An arginine on a loop of the target, an acetyltransferase of the GNAT family from Pseudonocardiaceae, holds its positive charge against a run of acidic residues in the starting design, an 82-residue minibinder.

Target sequence: MDAITELELLCADAWPALVDERLGQWRLRAAGGFTGRANSALTTGDPGMPISAALATNAAFAARHAIEPAAHVTQGSETERQIREAGWQPATDHPGGAESQVMTGPLPDGEALGEVLDKPSRQWWELAVGEPTAAQRHVLGTGPLLGFGYVERMAVVRGCIVDTTLHISRLAVAPEQRRQGVAKRLLATLGAWARERGADRAVLQVATHNTAAIRLYEGLGFAEHHRYGYWRPRSYRL

Starting binder: MMKLKDFLEKIEEFKSFQFFEEDGPQIFLVFKDGSKLQNVLPADPEKPELYIEPLSETKVIIKSGGKEDIVNLEDVEKIVRR

That arginine is Arg37, and its partners are binder Glu21, Glu22 and Asp23. On the same binder loop, Phe20 sits in a pocket formed by target Leu171, Val173, Ala183, Ala213, Leu216 and Tyr217, while Arg81 and Arg82 reach the target from the binder's C-terminal strand. All structures and changes in binding here come from computation, not from measurement. Each trial alters the baseline, meaning the best design so far, and is compared with it.

Trial 1. What does Phe19Tyr + Glu21Asp + Glu46Asp do to the starting design?

Result: These loop replacements are expected to help, and they form the new baseline. Binder Tyr19 keeps the old contacts with target Arg170, Ala172 and Asn210. The shorter Asp21 gives up a salt bridge to target Arg170 but retains the one to Arg37 and rests against Ser169. Binder Asp46 has no lasting contact, while Lys78 now pairs with target Glu131. A shorter acid may fit better beside the target's Arg37, though its effect is not isolated.

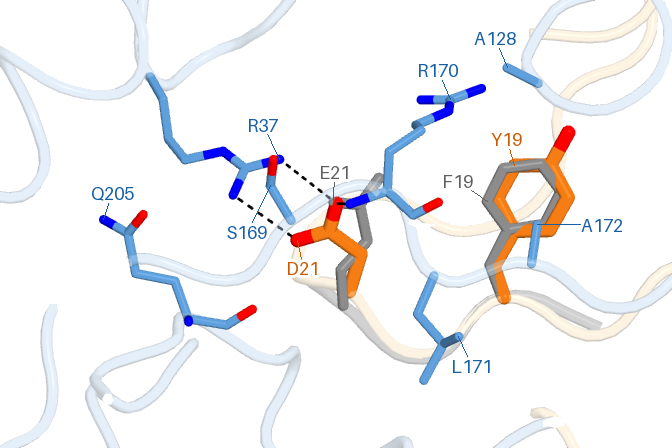
Glu21Asp and Phe19Tyr near target Arg37, Ser169 and Arg170, with old side chains gray, new ones orange and target residues blue. Each close-up shows one of several predicted models, with close polar atoms joined by dashes; the description keeps to bonds found in a majority of the models.

Trial 2. How does the binder respond to Phe17Asn + Asp23Phe + Arg81Thr?

Result: The combination is expected to hurt greatly, so the baseline stays. The binder can no longer be placed reliably, leaving only the old contacts as clues. Its Phe17 lies against target Leu127, Ala174 and Pro175, its Asp23 bonds to target Thr35 and Arg37, and its Arg81 hydrogen-bonds to the target backbone at Glu126 and Leu127. Losing any of these could matter.

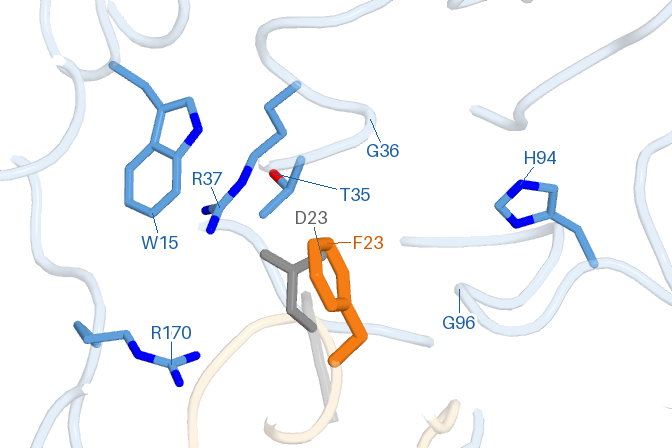
Asp23Phe beside target Thr35, Gly36 and Arg37.

Trial 3. What follows from Asp21His + Leu41Pro?

Result: This pair is expected to hurt and is dropped. Binder His21 leans on target Arg170 but lacks the aspartate's salt bridge to Arg37 and its hydrogen bonds to the target backbone. In another binder loop, Pro41 makes fuller contact with target Pro95 than leucine does. A bulky, mostly neutral histidine is plausibly a poor substitute for an acid among arginines, although the proline may also contribute.

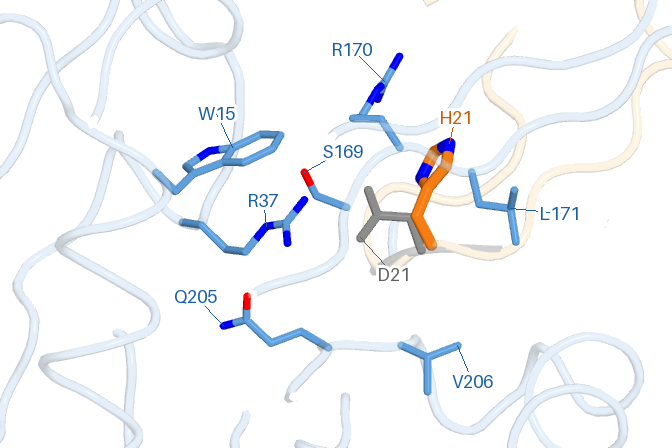
Asp21His among target Arg37, Ser169 and Arg170.

Trial 4. What happens with Phe20Leu + Arg81Trp?

Result: It is expected to hurt badly, and the baseline holds. No dependable bound arrangement emerges. Leucine is hydrophobic but probably fills the target pocket around Leu171 and Tyr217 less fully than the phenyl ring. Tryptophan, meanwhile, cannot reproduce the way arginine donates hydrogen bonds to neighbouring backbone carbonyls. Either replacement could account for the loss.

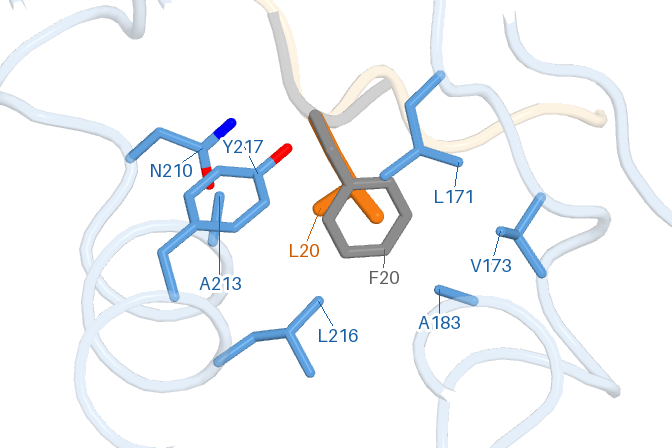
Phe20Leu with target Leu171, Val173, Leu216 and Tyr217.

Trial 5. How does Lys78Ile + Arg82Leu, on the C-terminal strand, fare?

Result: Together they are expected to hurt, and neither is kept. Binder Ile78 cannot make lysine's salt bridge to target Glu131. Leu82 preserves a backbone hydrogen bond to target Arg170 and contact with Phe34, but no longer reaches Thr35. Removing positive charge near an acidic part of the target is a reasonable explanation.

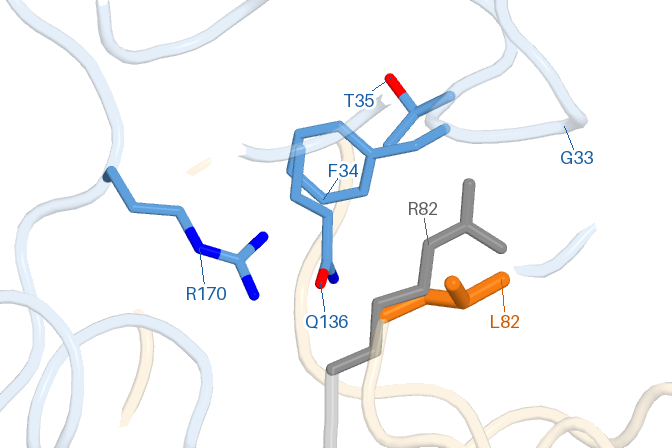
Arg82Leu next to target Phe34, Thr35 and Arg170.

Trial 6. What is the effect of Glu22His + Arg82Glu?

Result: The change is expected to hurt, leaving the baseline in place. Binder Glu22 forms a salt bridge with target Arg37 and hydrogen bonds with Tyr228 and Tyr230, whereas His22 only grazes the site. Binder Glu82 still meets target Phe34 and Arg170. The contacts point toward the missing carboxylate at position 22, but the charge reversal at 82 cannot be excluded.

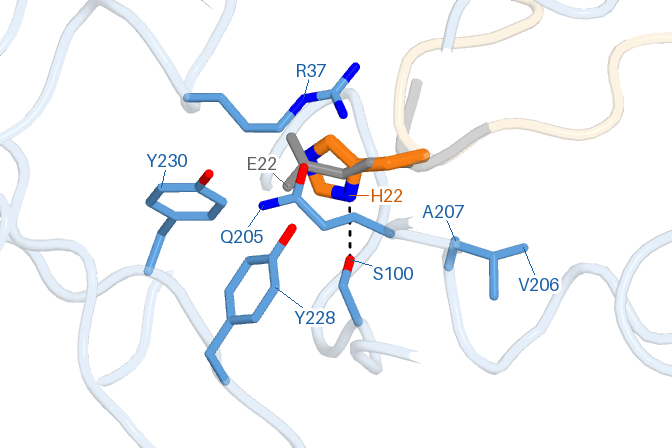
Glu22His facing target Arg37, Tyr228 and Tyr230.

Trial 7. Where does Asn39Leu + Val40Lys, on the second strand, lead?

Result: The pair is expected to help and is carried forward. Binder Val40 has no stable partner, but Lys40 forms a salt bridge with target Asp93 and lies along Pro95. Lysine seems suited to this spot, offering a hydrocarbon stem to the proline and a charged tip to the acid, despite the like charge of target Arg232 nearby. Binder position 39 makes no persistent contact before or after.

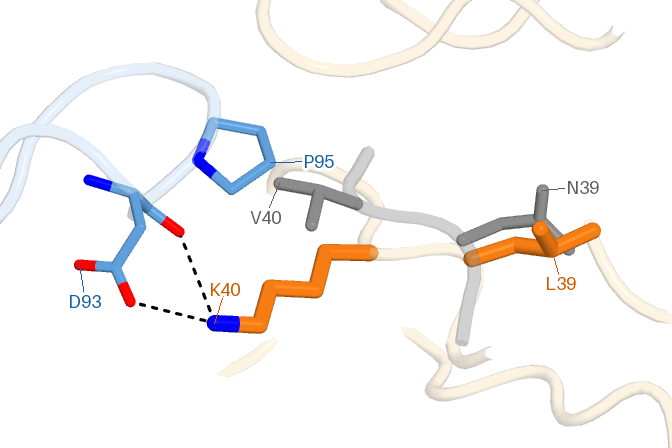
Val40Lys and Asn39Leu with target Asp93 and Pro95.

Trial 8. What comes of Phe17Tyr + Asp69Phe?

Result: Predicted binding is about the same, so the baseline is retained. Either aromatic ring at binder position 17 rests on target Ala174 and Pro175, and the added hydroxyl finds no new partner. Position 69, on the binder's fifth strand, does not engage the target with either side chain.

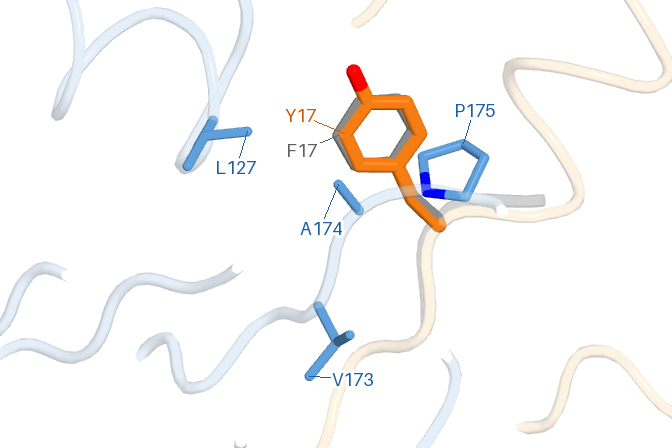
Phe17Tyr alongside target Ala174 and Pro175.

Trial 9. How does Phe17Tyr + Ala43Pro + Ser64Asn + Gly65Asn compare?

Result: This set is expected to help and becomes the baseline. In the binder's loops, Pro43 trades alanine's backbone hydrogen bond to target His209 for close contact with that residue and keeps touching Asn210, while Asn65 newly reaches target Pro95. Binder Tyr17 matches the old contacts, and Asn64 has no regular partner. Elsewhere, binder Lys47 gains a hydrogen bond to target Thr211. Given trial 8, positions 43 and 65 look likelier contributors than 17.

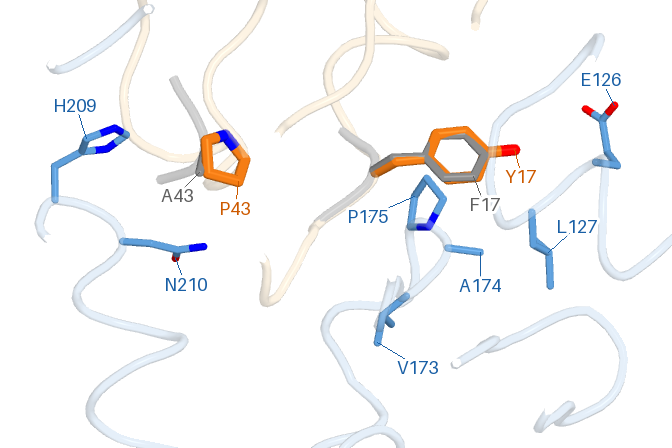
Phe17Tyr and Ala43Pro with target Ala174, Pro175, His209 and Asn210.

Trial 10. What does Phe20Leu + Pro42Val + Arg81Met + Arg82Ala do?

Result: The set is expected to hurt severely and is discarded. The modelled complex is too uncertain to supply new contacts. In the baseline, binder Phe20 fills its pocket, Pro42 touches target Pro95, and the terminal arginines hydrogen-bond to the target backbone between Glu126 and Glu131. Methionine and alanine side chains cannot donate such bonds, so several anchors may weaken at once.

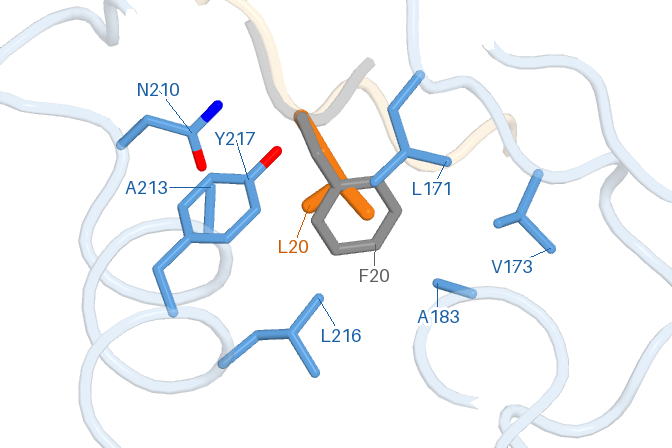
Phe20Leu surrounded by target Leu171, Ala183, Ala213 and Tyr217.

Trial 11. What about Gly24Ala + Arg81Ile?

Result: These replacements are expected to hurt a great deal, and the baseline stands. Binder Ile81 merely brushes target Val129 and Gln136, losing arginine's hydrogen bonds to Glu126, Leu127 and Glu131. Binder loop position 24 is at the margin of the interface either way. The lost bonds are the more visible explanation, though replacing glycine could also strain the loop.

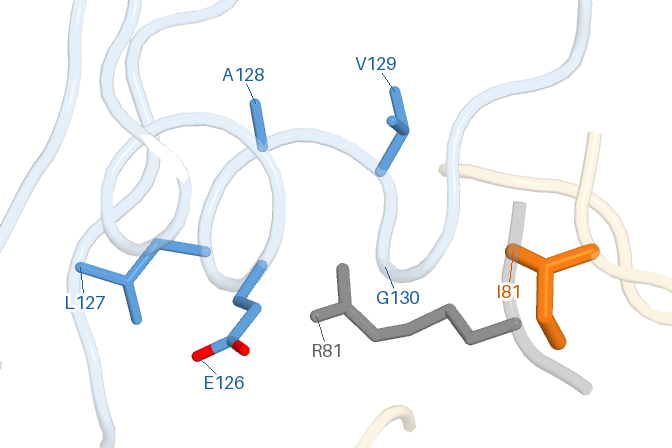
Arg81Ile by the target stretch from Glu126 to Gly130.

Trial 12. How does Glu13Lys + Val30Ile affect the design?

Result: Little difference in binding is expected, and the pair is set aside. Position 13, in the binder's first helix, only skims target Pro175 whichever charge it carries. Position 30, in its first strand, has no sustained contact. Neither appears placed to influence the interface much.

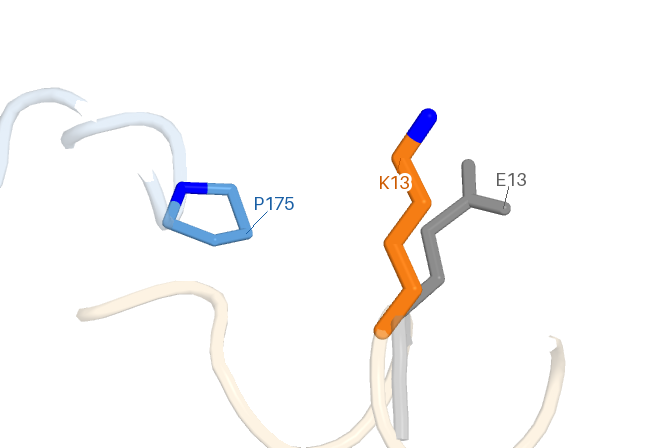
Glu13Lys near target Pro175.

Trial 13. What results from Ser16Met + Phe20Thr + Lys47Gln + Arg82Leu?

Result: The group is expected to hurt heavily and is not adopted. Binder Thr20 hydrogen-bonds to the target backbone and still touches Leu171 and Tyr217, but leaves the rest of the hydrophobic pocket unattended. Binder Gln47 loses the bonds to target His209 and Thr211, and Leu82 loses those to target Val129 and Glu131. Binder Met16 shifts from target Pro175 to Ala172, Val173 and Ala174. An underfilled pocket and missing polar contacts probably combine here.

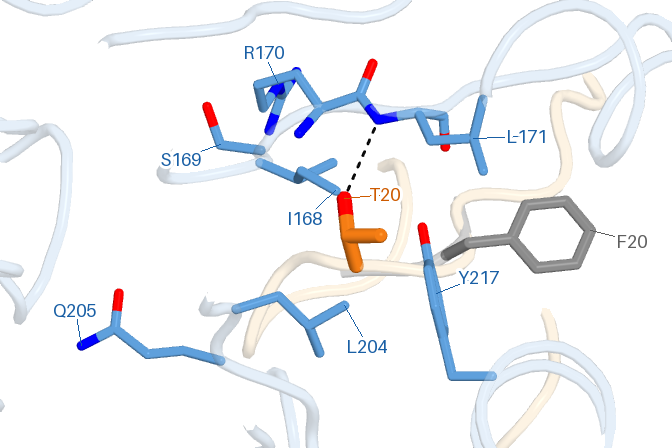
Phe20Thr with target Arg170, Leu171 and Tyr217.

Trial 14. How does the design do with Glu13Lys + Ser16Gly + Tyr51Lys?

Result: This combination is expected to hurt, so the baseline continues. Binder Ser16 sits against target Pro175, a contact that fades with glycine, and binder Glu22 loses its hydrogen bond to target Ser100. The binder's Lys13 remains peripheral and its Lys51 has no firm contact. Glycine is the natural suspect, because it removes a side chain and may loosen the helix leading into the main binding loop.

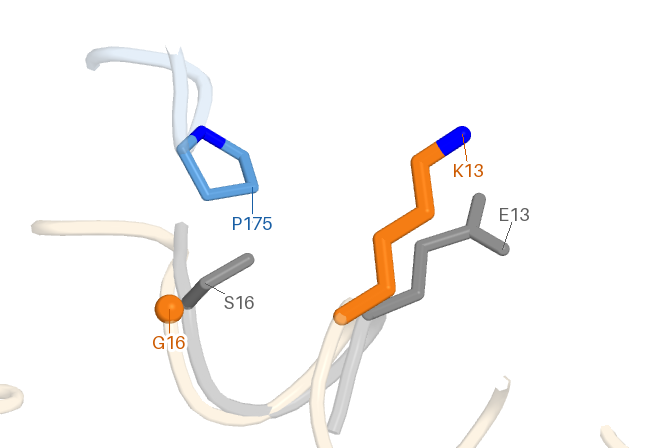
Ser16Gly and Glu13Lys beside target Pro175.

Trial 15. What is the outcome of Lys15Ala + Lys67Arg?

Result: The pair is expected to be roughly neutral and is not carried forward. Neither binder position 15, in the first helix, nor 67, in the fifth strand, holds a consistent target contact before or after. Although binder Lys67 pairs with target Asp93 in the starting design, that bridge is already absent from the baseline.

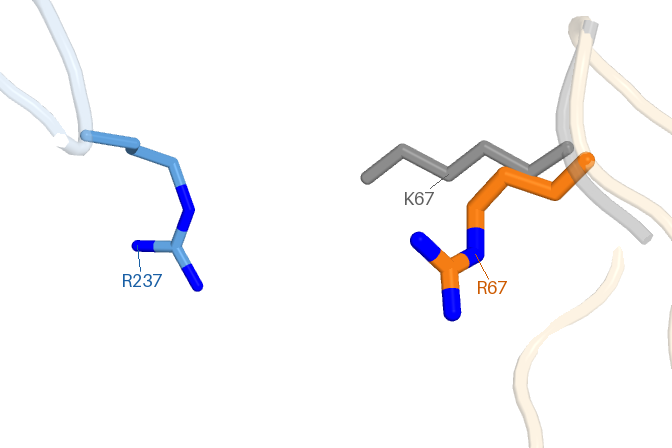
Lys67Arg with target Arg237.

Trial 16. What does Asp44Arg + Asn65Tyr bring?

Result: These loop replacements are expected to hurt sharply, and the baseline remains. Binder Tyr65 contacts target Asp93 and Leu238 instead of Pro95, while position 44 makes only glancing contact as either residue. Hydrogen bonds also shift along the main binding loop, with binder Tyr19 losing its link to target Ala128. Other contacts are gained, however, and the contacts do not explain so large a drop.

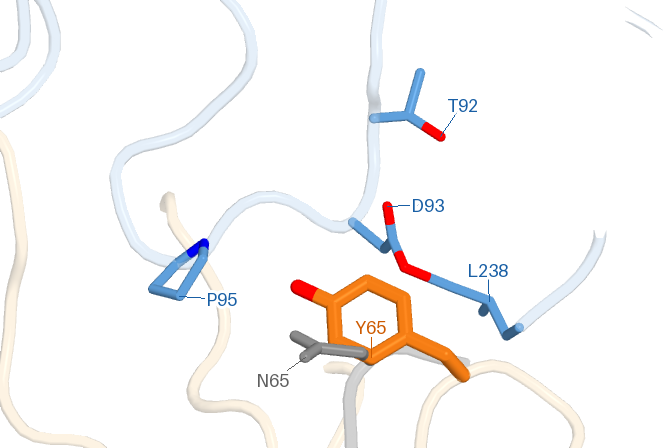
Asn65Tyr among target Asp93, Pro95 and Leu238.

Trial 17. How does Glu13Lys + Glu49Asp + Asp69Phe turn out?

Result: It is expected neither to help nor to hurt appreciably, and the baseline is kept. Shortening the acid at binder loop position 49 reduces its contact with target Pro95 to a light touch, suggesting that this contact is dispensable. Binder position 13 stays at the fringe, and 69 remains unengaged.

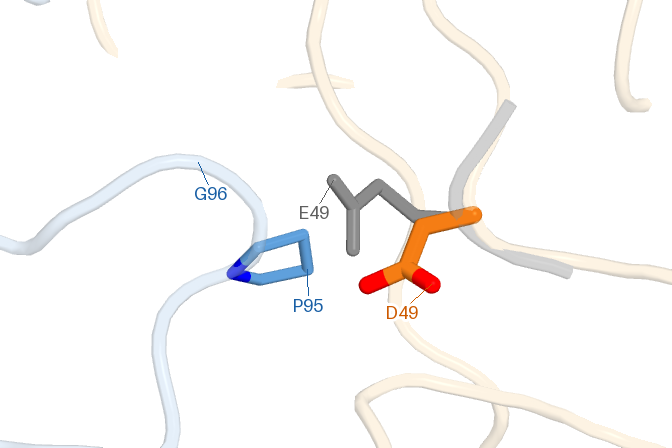
Glu49Asp near target Pro95 and Gly96.

Trial 18. What happens with Pro48Ser + Tyr51Lys?

Result: The pair is expected to help and joins the baseline. Neither binder residue, in a loop and the third strand respectively, makes lasting contact with the target. Nearby, binder Asp46 gains a salt bridge to target Arg179, while Glu49 lets go of target Pro95. Removing proline may let the loop settle differently, but this explanation is indirect. Tyr51Lys also appears in trial 14, which strengthens the suspicion of Ser16Gly there.

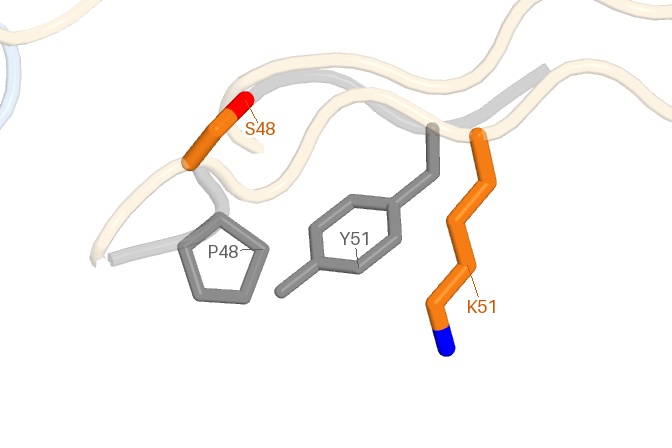
Pro48Ser and Tyr51Lys, with no target residue close enough to be drawn.

The design from trial 18 is the best overall and is predicted to bind far better than the start. It carries Phe17Tyr + Phe19Tyr + Glu21Asp + Asn39Leu + Val40Lys + Ala43Pro + Glu46Asp + Pro48Ser + Tyr51Lys + Ser64Asn + Gly65Asn.

Final binder: MMKLKDFLEKIEEFKSYQYFDEDGPQIFLVFKDGSKLQLKLPPDPDKSELKIEPLSETKVIIKNNGKEDIVNLEDVEKIVRR

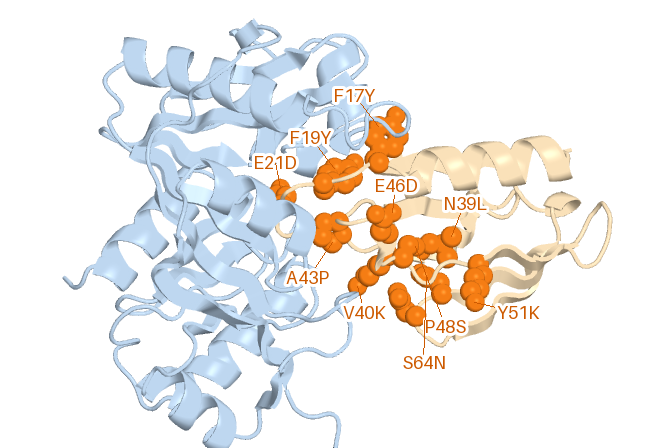
The whole final complex, with the target pale blue, the binder pale orange and side chains that differ from the start as orange spheres.

Because every trial combines replacements, preferences at single positions are inferences. The predictions favor a binder built around loop positions 17 to 23. Aromatic rings at 17 and 19 cover target Pro175 and Ala172, and phenylalanine at 20 fills the hydrophobic pocket. Acids at 21, 22 and 23 surround target Arg37, with the glutamate at 22 also reaching target Tyr228 and Tyr230. Arginines at binder positions 81 and 82 provide another anchor along the target backbone from Glu126 to Glu131.

Around this core, the favored binder has lysine at 40 for target Asp93, proline at 43 for target His209, aspartate at 46 for target Arg178 and Arg179, and asparagine at 65 for target Pro95. The predictions argue against smaller side chains at binder position 20, removal of the acids at 21 to 23, and replacement of either terminal arginine. More tentatively, they favor avoiding glycine at 16 and the combination of arginine at 44 with tyrosine at 65.